The target was the thiamine pyrophosphate enzyme N-terminal TPP-binding domain-containing protein from bacteria.

Target sequence: MSADSPAAHASAPYRQSAAESFHRALRAGGVDFAAYIPDSLLDPIEALLEADPGVRTVVCTREDEGVAIAMGAYLGGKRPVALMEGSGLGMSGLVLARGLVQRTPLLLIASHNRVLGGQFDYHAATRLVGEGTLQGLGIPYLVLHDVAMIETVVREALLTVWGQKLPVGLFVPRHVIRTD

Starting minibinder sequence: GDFDDKKEELEYIFIALIAIYGIDVDDLDEALDKIEKSDFFKSSKTLKKLFKELSREDLKEVLEKAKKRLR

Predicted complex (target, then binder):
């Protein structure tokens, strides 16, 4: 079953109401452009953005490409969000640094991907690389643990992004978007 | 539809290449050549696909539009 179909998303153990909260808050904050690298945790959010005629979406193959396109869209008059798996921020360090110098605001939504129940926690290093990159660049970020706070946190993040013209990161842990 | 969507996507890529990556050359052909030699182009499947799908004339049209948006 393809994860690209709306029916597949409805049948998977996603917290659809959380995805709806993200979508609603992004739109209320004026977001009309999304550049993303497909990510299984963020898939229901991506699907809602894709289905929204008020949002122009671009599917990218590399995270630094997604950040670059989003920054270009901002400079081109759009209000963008970039979405990716959290380790993708690690390969985006240079483009993020350039965006800081150019004061290009951008909301970054990044999954915390715990894709295995294996014997090794090497995916914790993937999460740390994502946070480590933002921390090293001085980019403010939050890990959004509370499903009930999605709309508040996204709204406040976007106010900060647009008002202060700087990037902000929001990490989405598995338990926010998945029910298993 | 799809053709206009591709041109919009490309416009934003060109804006980023100019403003964020500093590829700012007045001559459109020289700018496109410089873009094709850039590290961004070498790693971007999206940009490579767009350069294959759009004519040289379309690429120049979009690049000129991107430069105007930045002035």
């Amino acid at each position: 079953m393809s994860a690209d179909s709306p029916a597949a998303h409805a049948s998977a153990p996603y917290r659809q109401s959380a995805a709806e909260s993200f979508h609603r808050a992004l739109r209320a904050g004026g977001v009309d452009f999304a550049a993303y690298i497909p990510d299984s945790l963020l898939d229901p959010i991506e699907a809602l953005l894709e289905a929204d005629p008020g949002v122009r979406t671009v599917v990218c193959t590399r995270e630094d490409e997604g950040v670059a396109i989003a920054m270009g869209a901002y400079l081109g008059g759009k209000r963008p969000v970039a979405l990716m798996e959290g380790s993708g921020l690690g390969m985006s360090g240079l483009v993020l640094a350039r965006g800081l110098v150019q004061r290009t605001p951008l909301l970054l939504i990044a999954s915390h991907n715990r894709v295995l129940g294996g014997q090794f926690d090497y995916h914790a290093a993937t999460r740390l690389v994502g946070e480590g990159t933002l921390q090293g660049l001085g980019i403010p970020y939050l890990v959004l643990h509370d499903v009930a706070m999605i709309e508040t946190v996204v709204r406040e993040a976007l106010l900060t992004v647009w008002g202060q013209k700087l990037p902000v990161g929001l990490f989405v842990p598995r338990h926010v978007i998945r029910t298993d | 539809g799809d053709f206009d969507d591709k041109k919009e996507e490309l416009e934003y890529i060109f804006i980023a290449l100019i403003a964020i990556y500093g590829i700012d050359v007045d001559d459109l052909d020289e700018a496109l050549d410089k873009i094709e030699k850039s590290d961004f182009f070498k790693s971007s499947k999206t940009l490579k696909k767009l350069f294959k799908e759009l004519s040289r004339e379309d690429l120049k049209e979009v690049l000129e539009k991107a430069k105007k948006r930045l002035r």

All structures and effects on binding were computed rather than measured, and may be mistaken.

The first candidate introduced p.Ala19Ile and p.Ser44Val into the starting binder, which served as the initial template. Ala19, in helix 1, had only grazed target Leu75 and Gln102, while the loop residue Ser44 had hydrogen-bonded to target Glu65. Predicted binding was greatly reduced, and the binder could not be placed reliably. Valine has no hydroxyl to offer a carboxylate, a plausible cost, though the added bulk at position 19 may also have mattered.

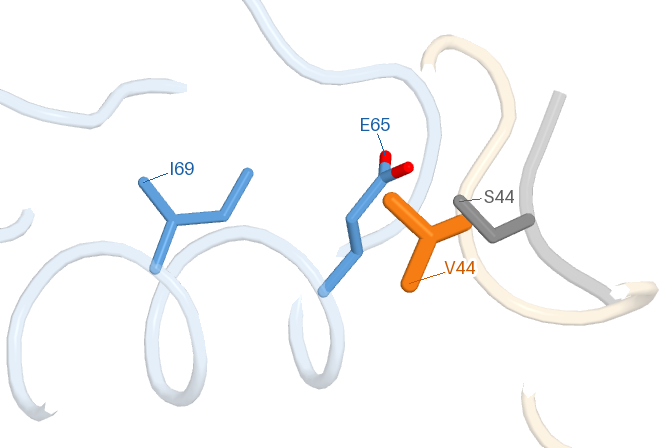
The p.Ser44Val variant laid onto the template's pose near target Glu65 and Ile69, with the old side chain gray, the new one orange and target residues blue. Here and below, any dashes link polar atoms that lie close in one sampled model; some don't hold up in repeat predictions, and the text doesn't count them.

Next came p.Tyr12Phe, p.Ile15Leu and p.Ala19Lys, all in helix 1. Binder Tyr12 had rested against target Phe33, Gly72, Ala73, Gly76 and Lys78, Ile15 against target Gly72 and Leu75, and Ala19 lightly against target Leu75 and Gln102. By the model, this candidate was far less likely to bind. The binder sat differently: Phe12 moved to target Ala68, Met71, Leu75, Val95 and Arg98, Leu15 brushed target Ala68 and Ile69, and Lys19 met target Val58 and Ile69 and formed a salt bridge with Glu65. Together the substitutions apparently encouraged a poorer placement.

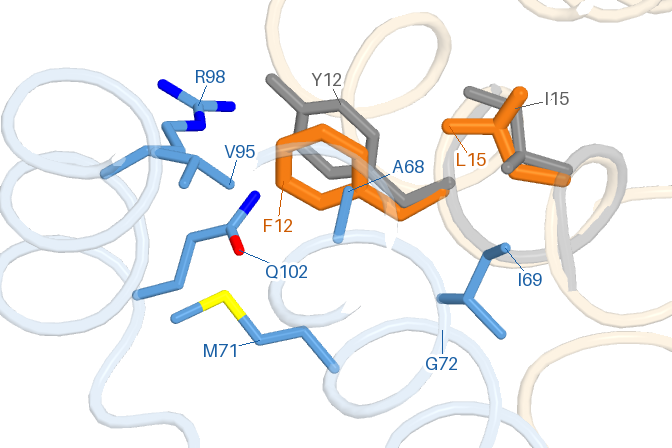
Substitutions p.Tyr12Phe and p.Ile15Leu, with the old binder laid onto the new pose near target Ala68, Ile69, Met71, Val95 and Arg98.

The pair p.Asp5Glu and p.Glu9Phe altered the start of helix 1. Binder Asp5 had contacted target Arg56, including through a backbone hydrogen bond, and Glu9 had leaned on target Val58. Predicted binding was much weaker, with no dependable arrangement of the complex. Replacing an acid with a bulky ring near the target's arginine may have been unfavorable, but neither substitution was tested alone.

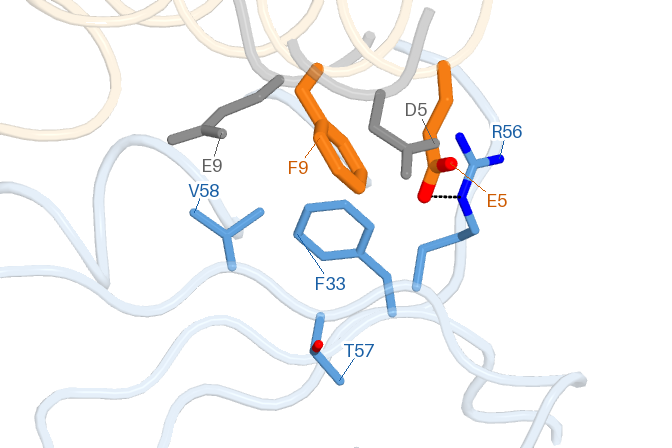
Substitutions p.Glu9Phe and p.Asp5Glu beside target Phe33, Arg56, Thr57 and Val58.

Another candidate combined p.Tyr21Val, p.Ser43Tyr and p.Lys45Leu, at binder positions that had touched target Val95, Arg62 and Thr61, respectively. The set was predicted to destabilize the complex severely, and no trustworthy contacts emerged. Valine may have been too short to stand in for Tyr21, or a ring at position 43 may have crowded target Arg62.

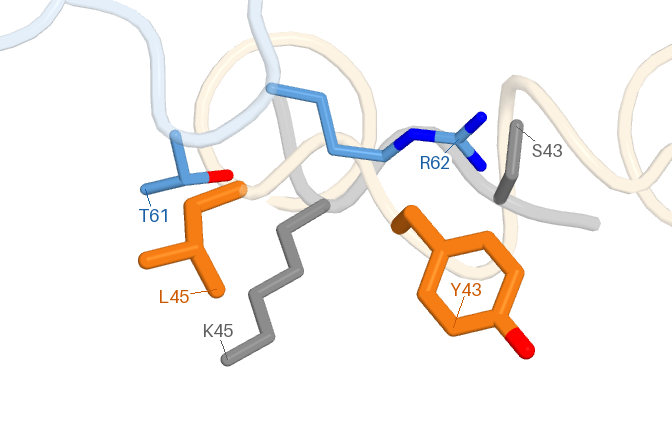
Substitutions p.Ser43Tyr and p.Lys45Leu with target Thr61 and Arg62.

Three aromatic binder residues were changed by p.Tyr12Lys, p.Tyr21Phe and p.Phe40Leu. Tyr12 had covered the target patch around Phe33, Gly72 and Lys78, Tyr21 had touched target Val95, and Phe40, in helix 3, had lain on target Glu65 and Ala68. Predicted binding fell sharply, and the binder's position became uncertain. One likely contributor was lysine at position 12, which removed a flat packing surface and brought a positive charge toward target Lys78.

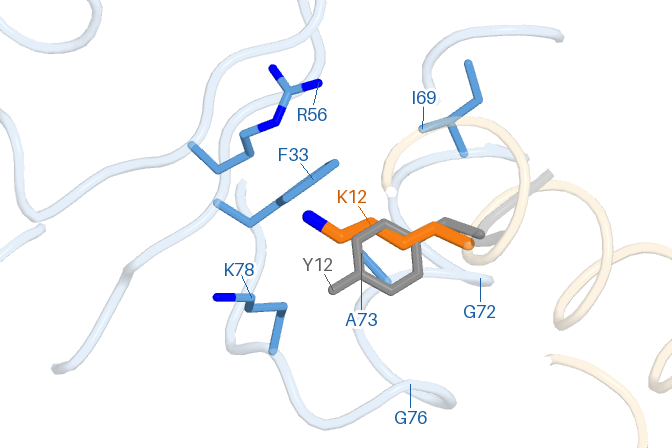
The p.Tyr12Lys variant laid onto the template's pose, with target Phe33, Gly72, Ala73, Gly76 and Lys78.

The substitutions p.Ala19Ile, p.Tyr21Gln and p.Ser43Lys followed. In the template, Ala19 had skimmed target Leu75 and Gln102, Tyr21 had met target Val95, and Ser43 had met target Arg62. The model rated this candidate much less likely to bind and gave it no reliable pose. Glutamine may have been a poor partner for the target's valine, and lysine may have been repelled by its arginine.

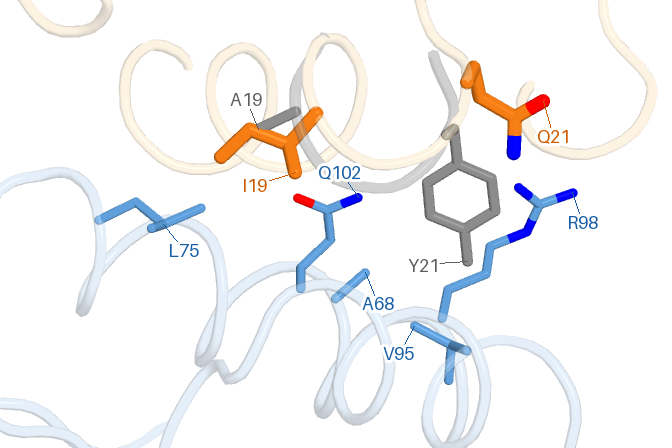
Substitutions p.Ala19Ile and p.Tyr21Gln laid onto the template's pose, near target Leu75, Val95, Arg98 and Gln102.

Still working from the starting sequence, the next candidate carried p.Ala19Lys and p.Ser43Asn. Binder Ala19 had scarcely reached target Leu75 and Gln102, and Ser43 had sat against target Arg62. Predicted binding was improved, and this became the template. Lys19 now packed against target Leu75 and Asn43 made a backbone hydrogen bond with target Arg62, although binder Lys45 lost contact with target Thr61. Lysine's long hydrocarbon stem probably covered the leucine better than alanine could, but the gain could have come from either substitution.

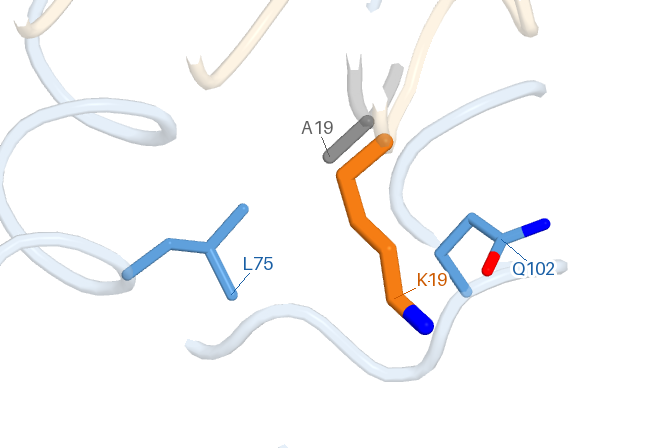
Substitution p.Ala19Lys next to target Leu75 and Gln102.

The template then received p.Tyr21Glu, p.Arg69Gln and p.Leu70Trp. Its Tyr21 had contacted target Val95 and Arg98. In helix 5, Arg69 had touched target Gly76 and hydrogen-bonded to its backbone, while Leu70 had no lasting target contact. Predicted binding was far weaker, and no clear binding mode remained. Loss of the ring at position 21 and of arginine's reach at position 69 were both possible causes.

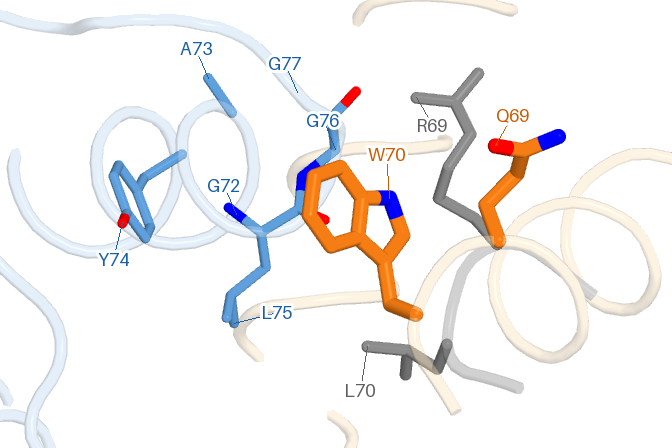
Substitutions p.Leu70Trp and p.Arg69Gln laid onto the template's pose, along target Gly72 through Gly77.

In the candidate with p.Ile15Leu and p.Phe41Tyr, both exchanges were conservative. Binder Ile15 had rested on target Gly72 and Leu75, whereas Phe41 had made no persistent contact with the target. The pair was predicted to stabilize the complex and was carried forward. Leu15 kept only the contact with target Leu75, and Tyr41 likewise stayed off the interface, so the contacts did not explain the gain.

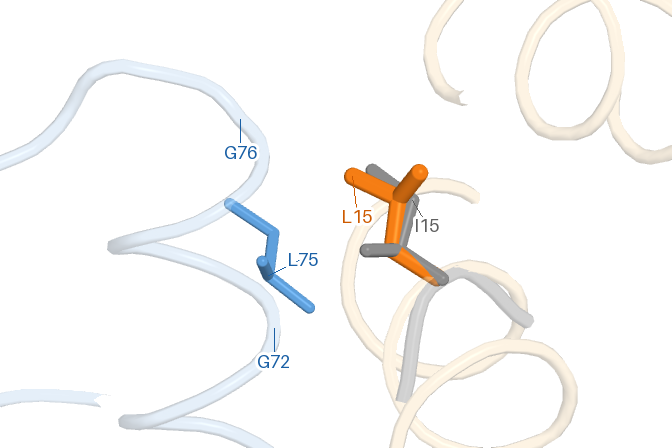
Substitution p.Ile15Leu with target Gly72, Leu75 and Gly76.

The following set was p.Asp5Lys, p.Tyr12Phe and p.Ala31Leu. Binder Asp5 had lain against target Arg56, and Tyr12 against target Phe33, Gly72, Ala73, Gly76 and Lys78. Ala31, in helix 2, had no regular partner on the target. Predicted binding was stronger, and all three entered the template. Lys5 touched target Arg56 and made a backbone hydrogen bond with it, Phe12 kept the tyrosine's partners, and Leu31 remained out of contact. The hydroxyl at position 12 therefore seemed dispensable, though the source of the gain was not isolated. The template now held Phe12, Leu15 and Lys19, the same trio that had fared badly in the starting sequence, so their effect evidently depended on the rest of the binder.

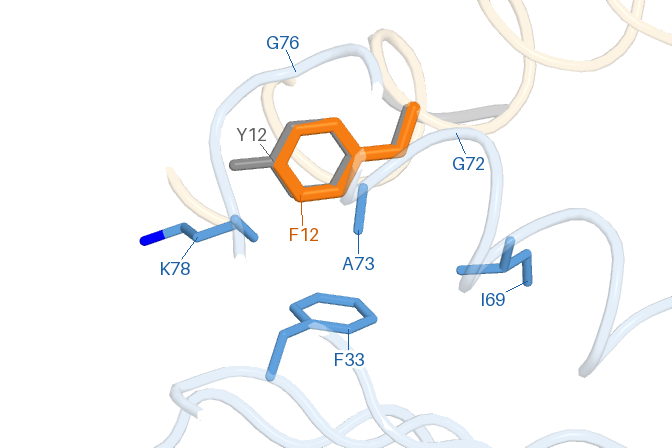
Substitution p.Tyr12Phe among target Phe33, Gly72, Ala73, Gly76 and Lys78.

Two positions were revisited with p.Lys5Tyr and p.Asn43Ser. Binder Lys5 had engaged target Arg56 through packing and a backbone hydrogen bond, and Asn43 had touched target Arg62. Predicted binding was reduced, and the template stood. Tyr5 still contacted target Arg56 but hydrogen-bonded to the backbone of target Thr57, while Ser43 kept the contact with target Arg62. Binder Glu9 lost its salt bridge to target Arg56, which may have outweighed the new bond.

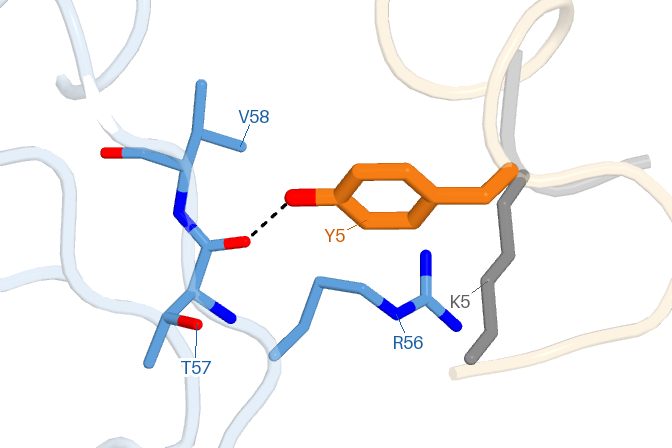
Substitution p.Lys5Tyr beside target Arg56, Thr57 and Val58.

Side chains were shortened by p.Glu8Asp, p.Phe12Ala and p.Arg69Val. Binder Glu8 had formed salt bridges with target Arg56 and Lys78, Phe12 had covered the patch between target Phe33 and Gly76, and Arg69 had bonded to the backbone of target Gly76. The result was a large reduction in predicted binding. Asp8 preserved the bridges, but Ala12 reached only target Gly72 and Ala73, and Val69 merely brushed target Leu75 and Gly76. Target Arg56 also lost its hydrogen bond with binder Lys5 and its salt bridge with binder Glu9. Thinner packing around target Gly76 probably loosened this whole region.

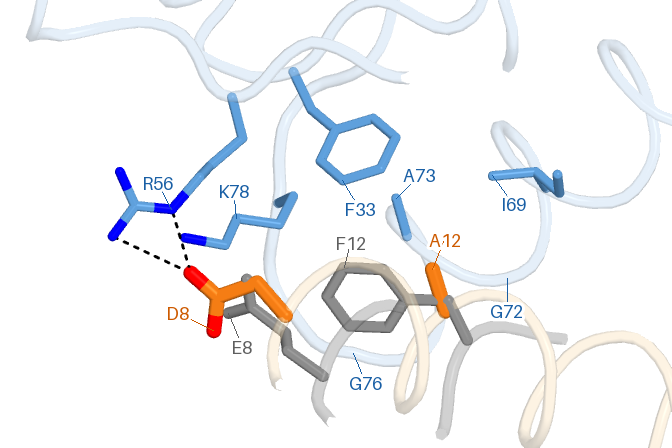
Substitutions p.Phe12Ala and p.Glu8Asp with target Phe33, Arg56, Gly72, Ala73 and Lys78.

A further candidate paired p.Tyr21His with p.Phe40Leu. Both binder rings had touched target Ala68, with Tyr21 also on target Val95 and Phe40 on target Glu65. Binding was far less likely by the model, which could not settle on a pose. The smaller side chains may have left the surface around target Ala68 poorly covered.

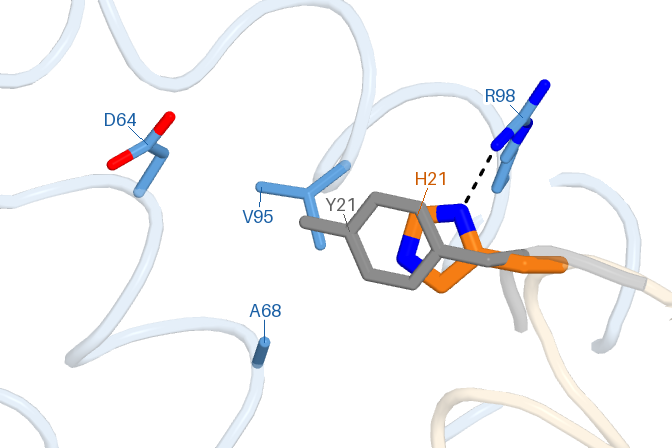
Substitution p.Tyr21His near target Asp64, Ala68, Val95 and Arg98.

Then p.Ile20Asp and p.Thr46Tyr were tried. Binder Ile20 had nestled among target Met71, Leu75, Arg98 and Gln102, and Thr46, in helix 4, had hydrogen-bonded to target Glu65. These were predicted to destabilize the complex greatly, leaving its geometry unresolved. Burying a charge beside methionine and leucine is generally costly, and tyrosine was probably too long to reproduce threonine's bond.

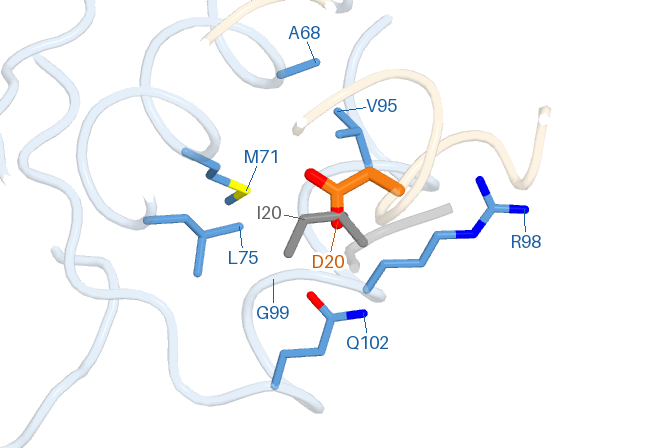
Substitution p.Ile20Asp among target Met71, Leu75, Arg98 and Gln102.

The next candidate contained p.Phe12Met, p.Lys19Asp and p.Thr46Lys. In the template, Phe12 had spanned target Phe33, Gly72, Ala73, Gly76 and Lys78, Lys19 had lain along target Leu75 and Gln102, and Thr46 had bonded to target Glu65. Predicted binding was much weaker. Met12 no longer reached target Gly76, Asp19 kept only target Leu75, and binder Tyr21 left target Ala68. Lys46 touched target Val58 and Ile69 and hydrogen-bonded to the backbone of target Val59. These new contacts apparently could not offset the lost packing and the lost bond to target Glu65.

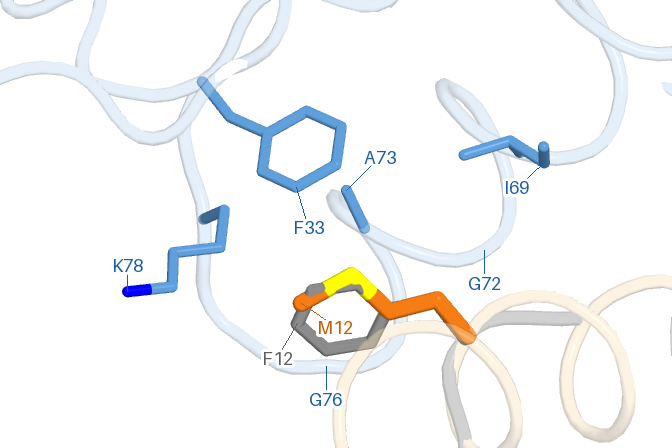
Substitution p.Phe12Met with target Phe33, Gly72, Ala73, Gly76 and Lys78.

With p.Lys19Arg and p.Phe40Glu, the binder residues replaced were a lysine on target Leu75 and Gln102 and a phenylalanine on target Glu65 and Ala68. Predicted binding was sharply reduced. Arg19 retained the lysine's partners, but Glu40 made no stable contact. Binder Glu9 also came away from target Val58, and binder Asn43 from target Arg62. The likelier cause was Glu40, which replaced a packing ring with a negative charge near target Glu65.

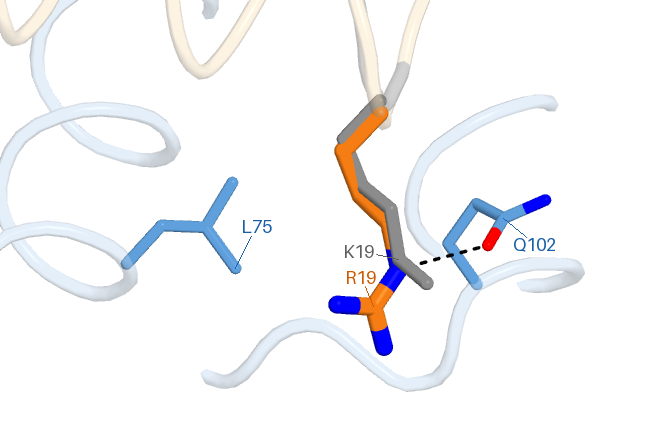
Substitution p.Lys19Arg beside target Leu75 and Gln102.

Helix 1 was altered by p.Leu15Tyr, p.Lys19Met and p.Ile20Phe. All three binder residues had touched target Leu75, with Lys19 also on target Gln102 and Ile20 on target Met71, Arg98 and Gln102. The model found this candidate far less likely to bind. Tyr15 added target Gly72 and Gly76, while Phe20 added target Gly99 and Thr104 and a backbone hydrogen bond with Arg98. Met19 kept only target Leu75, and binder Arg69 lost its bond to the backbone of target Gly76. Tyr15 may have displaced that arginine, but the otherwise broader contacts did not readily explain so large a drop.

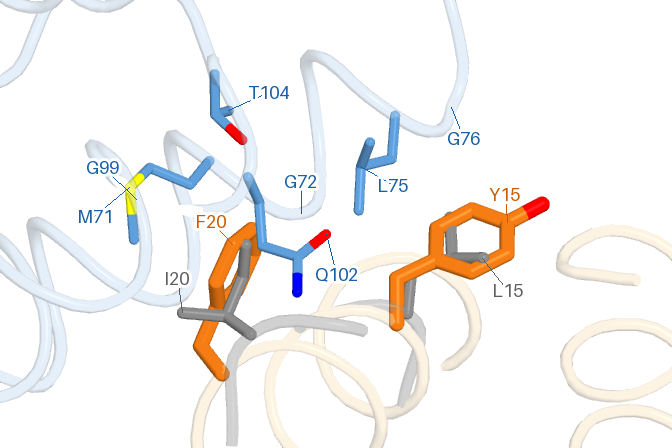
Substitutions p.Ile20Phe and p.Leu15Tyr near target Met71, Leu75, Gly76, Gly99, Gln102 and Thr104.

The best design overall carried p.Asp5Lys, p.Tyr12Phe, p.Ile15Leu, p.Ala19Lys, p.Ala31Leu, p.Phe41Tyr and p.Ser43Asn. Its predicted binding was far stronger than that of the starting binder, and its interface was modelled with confidence.

Final sequence: GDFDKKKEELEFIFLALIKIYGIDVDDLDELLDKIEKSDFYKNSKTLKKLFKELSREDLKEVLEKAKKRLR

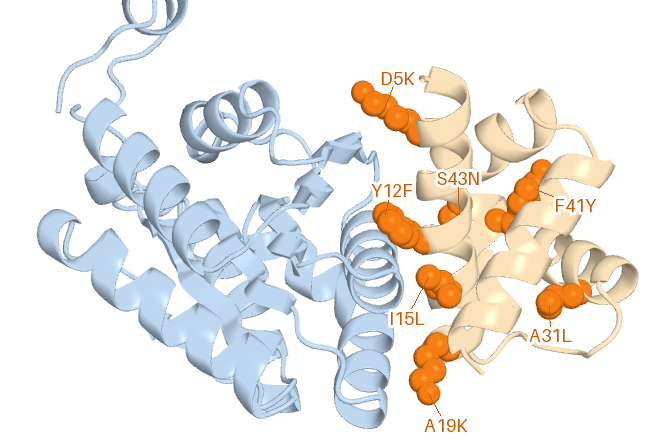
The whole final complex, with the target pale blue, the binder pale orange and the side chains that differ from the start as orange spheres.

The predictions favored a binder whose first helix laid a mostly nonpolar face along the target helix around Ala68 to Gly76. That meant an aromatic ring at binder position 12, over target Phe33 and the small Gly72, Ala73 and Gly76, with binder Ile13 on target Ile69 and binder Ala16 on target Ala68. Around target Leu75, the favored binder residues were the medium-sized aliphatic Leu15 and Ile20 and the long-stemmed Lys19. Binder rings at positions 21 and 40 flanked target Ala68.

Polar contacts bordered this face. Binder Glu8 paired with target Arg56 and Lys78, and binder Lys5 and Glu9 also engaged target Arg56. The small hydroxyl side chains of binder Ser44 and Thr46 bonded to target Glu65, binder Asn43 met target Arg62, and binder Arg69 reached the backbone of target Gly76.

Because substitutions always came in groups, preferences at single positions remained inferences. Within that limit, the predictions disfavored shrinking the binder's rings at 12, 21 and 40, placing acids at 19, 20, 21 or 40, replacing the small hydroxyl residues at 44 and 46, and shortening Arg69. They also disfavored crowding rings into positions 15 and 20, even though those touched more of the target.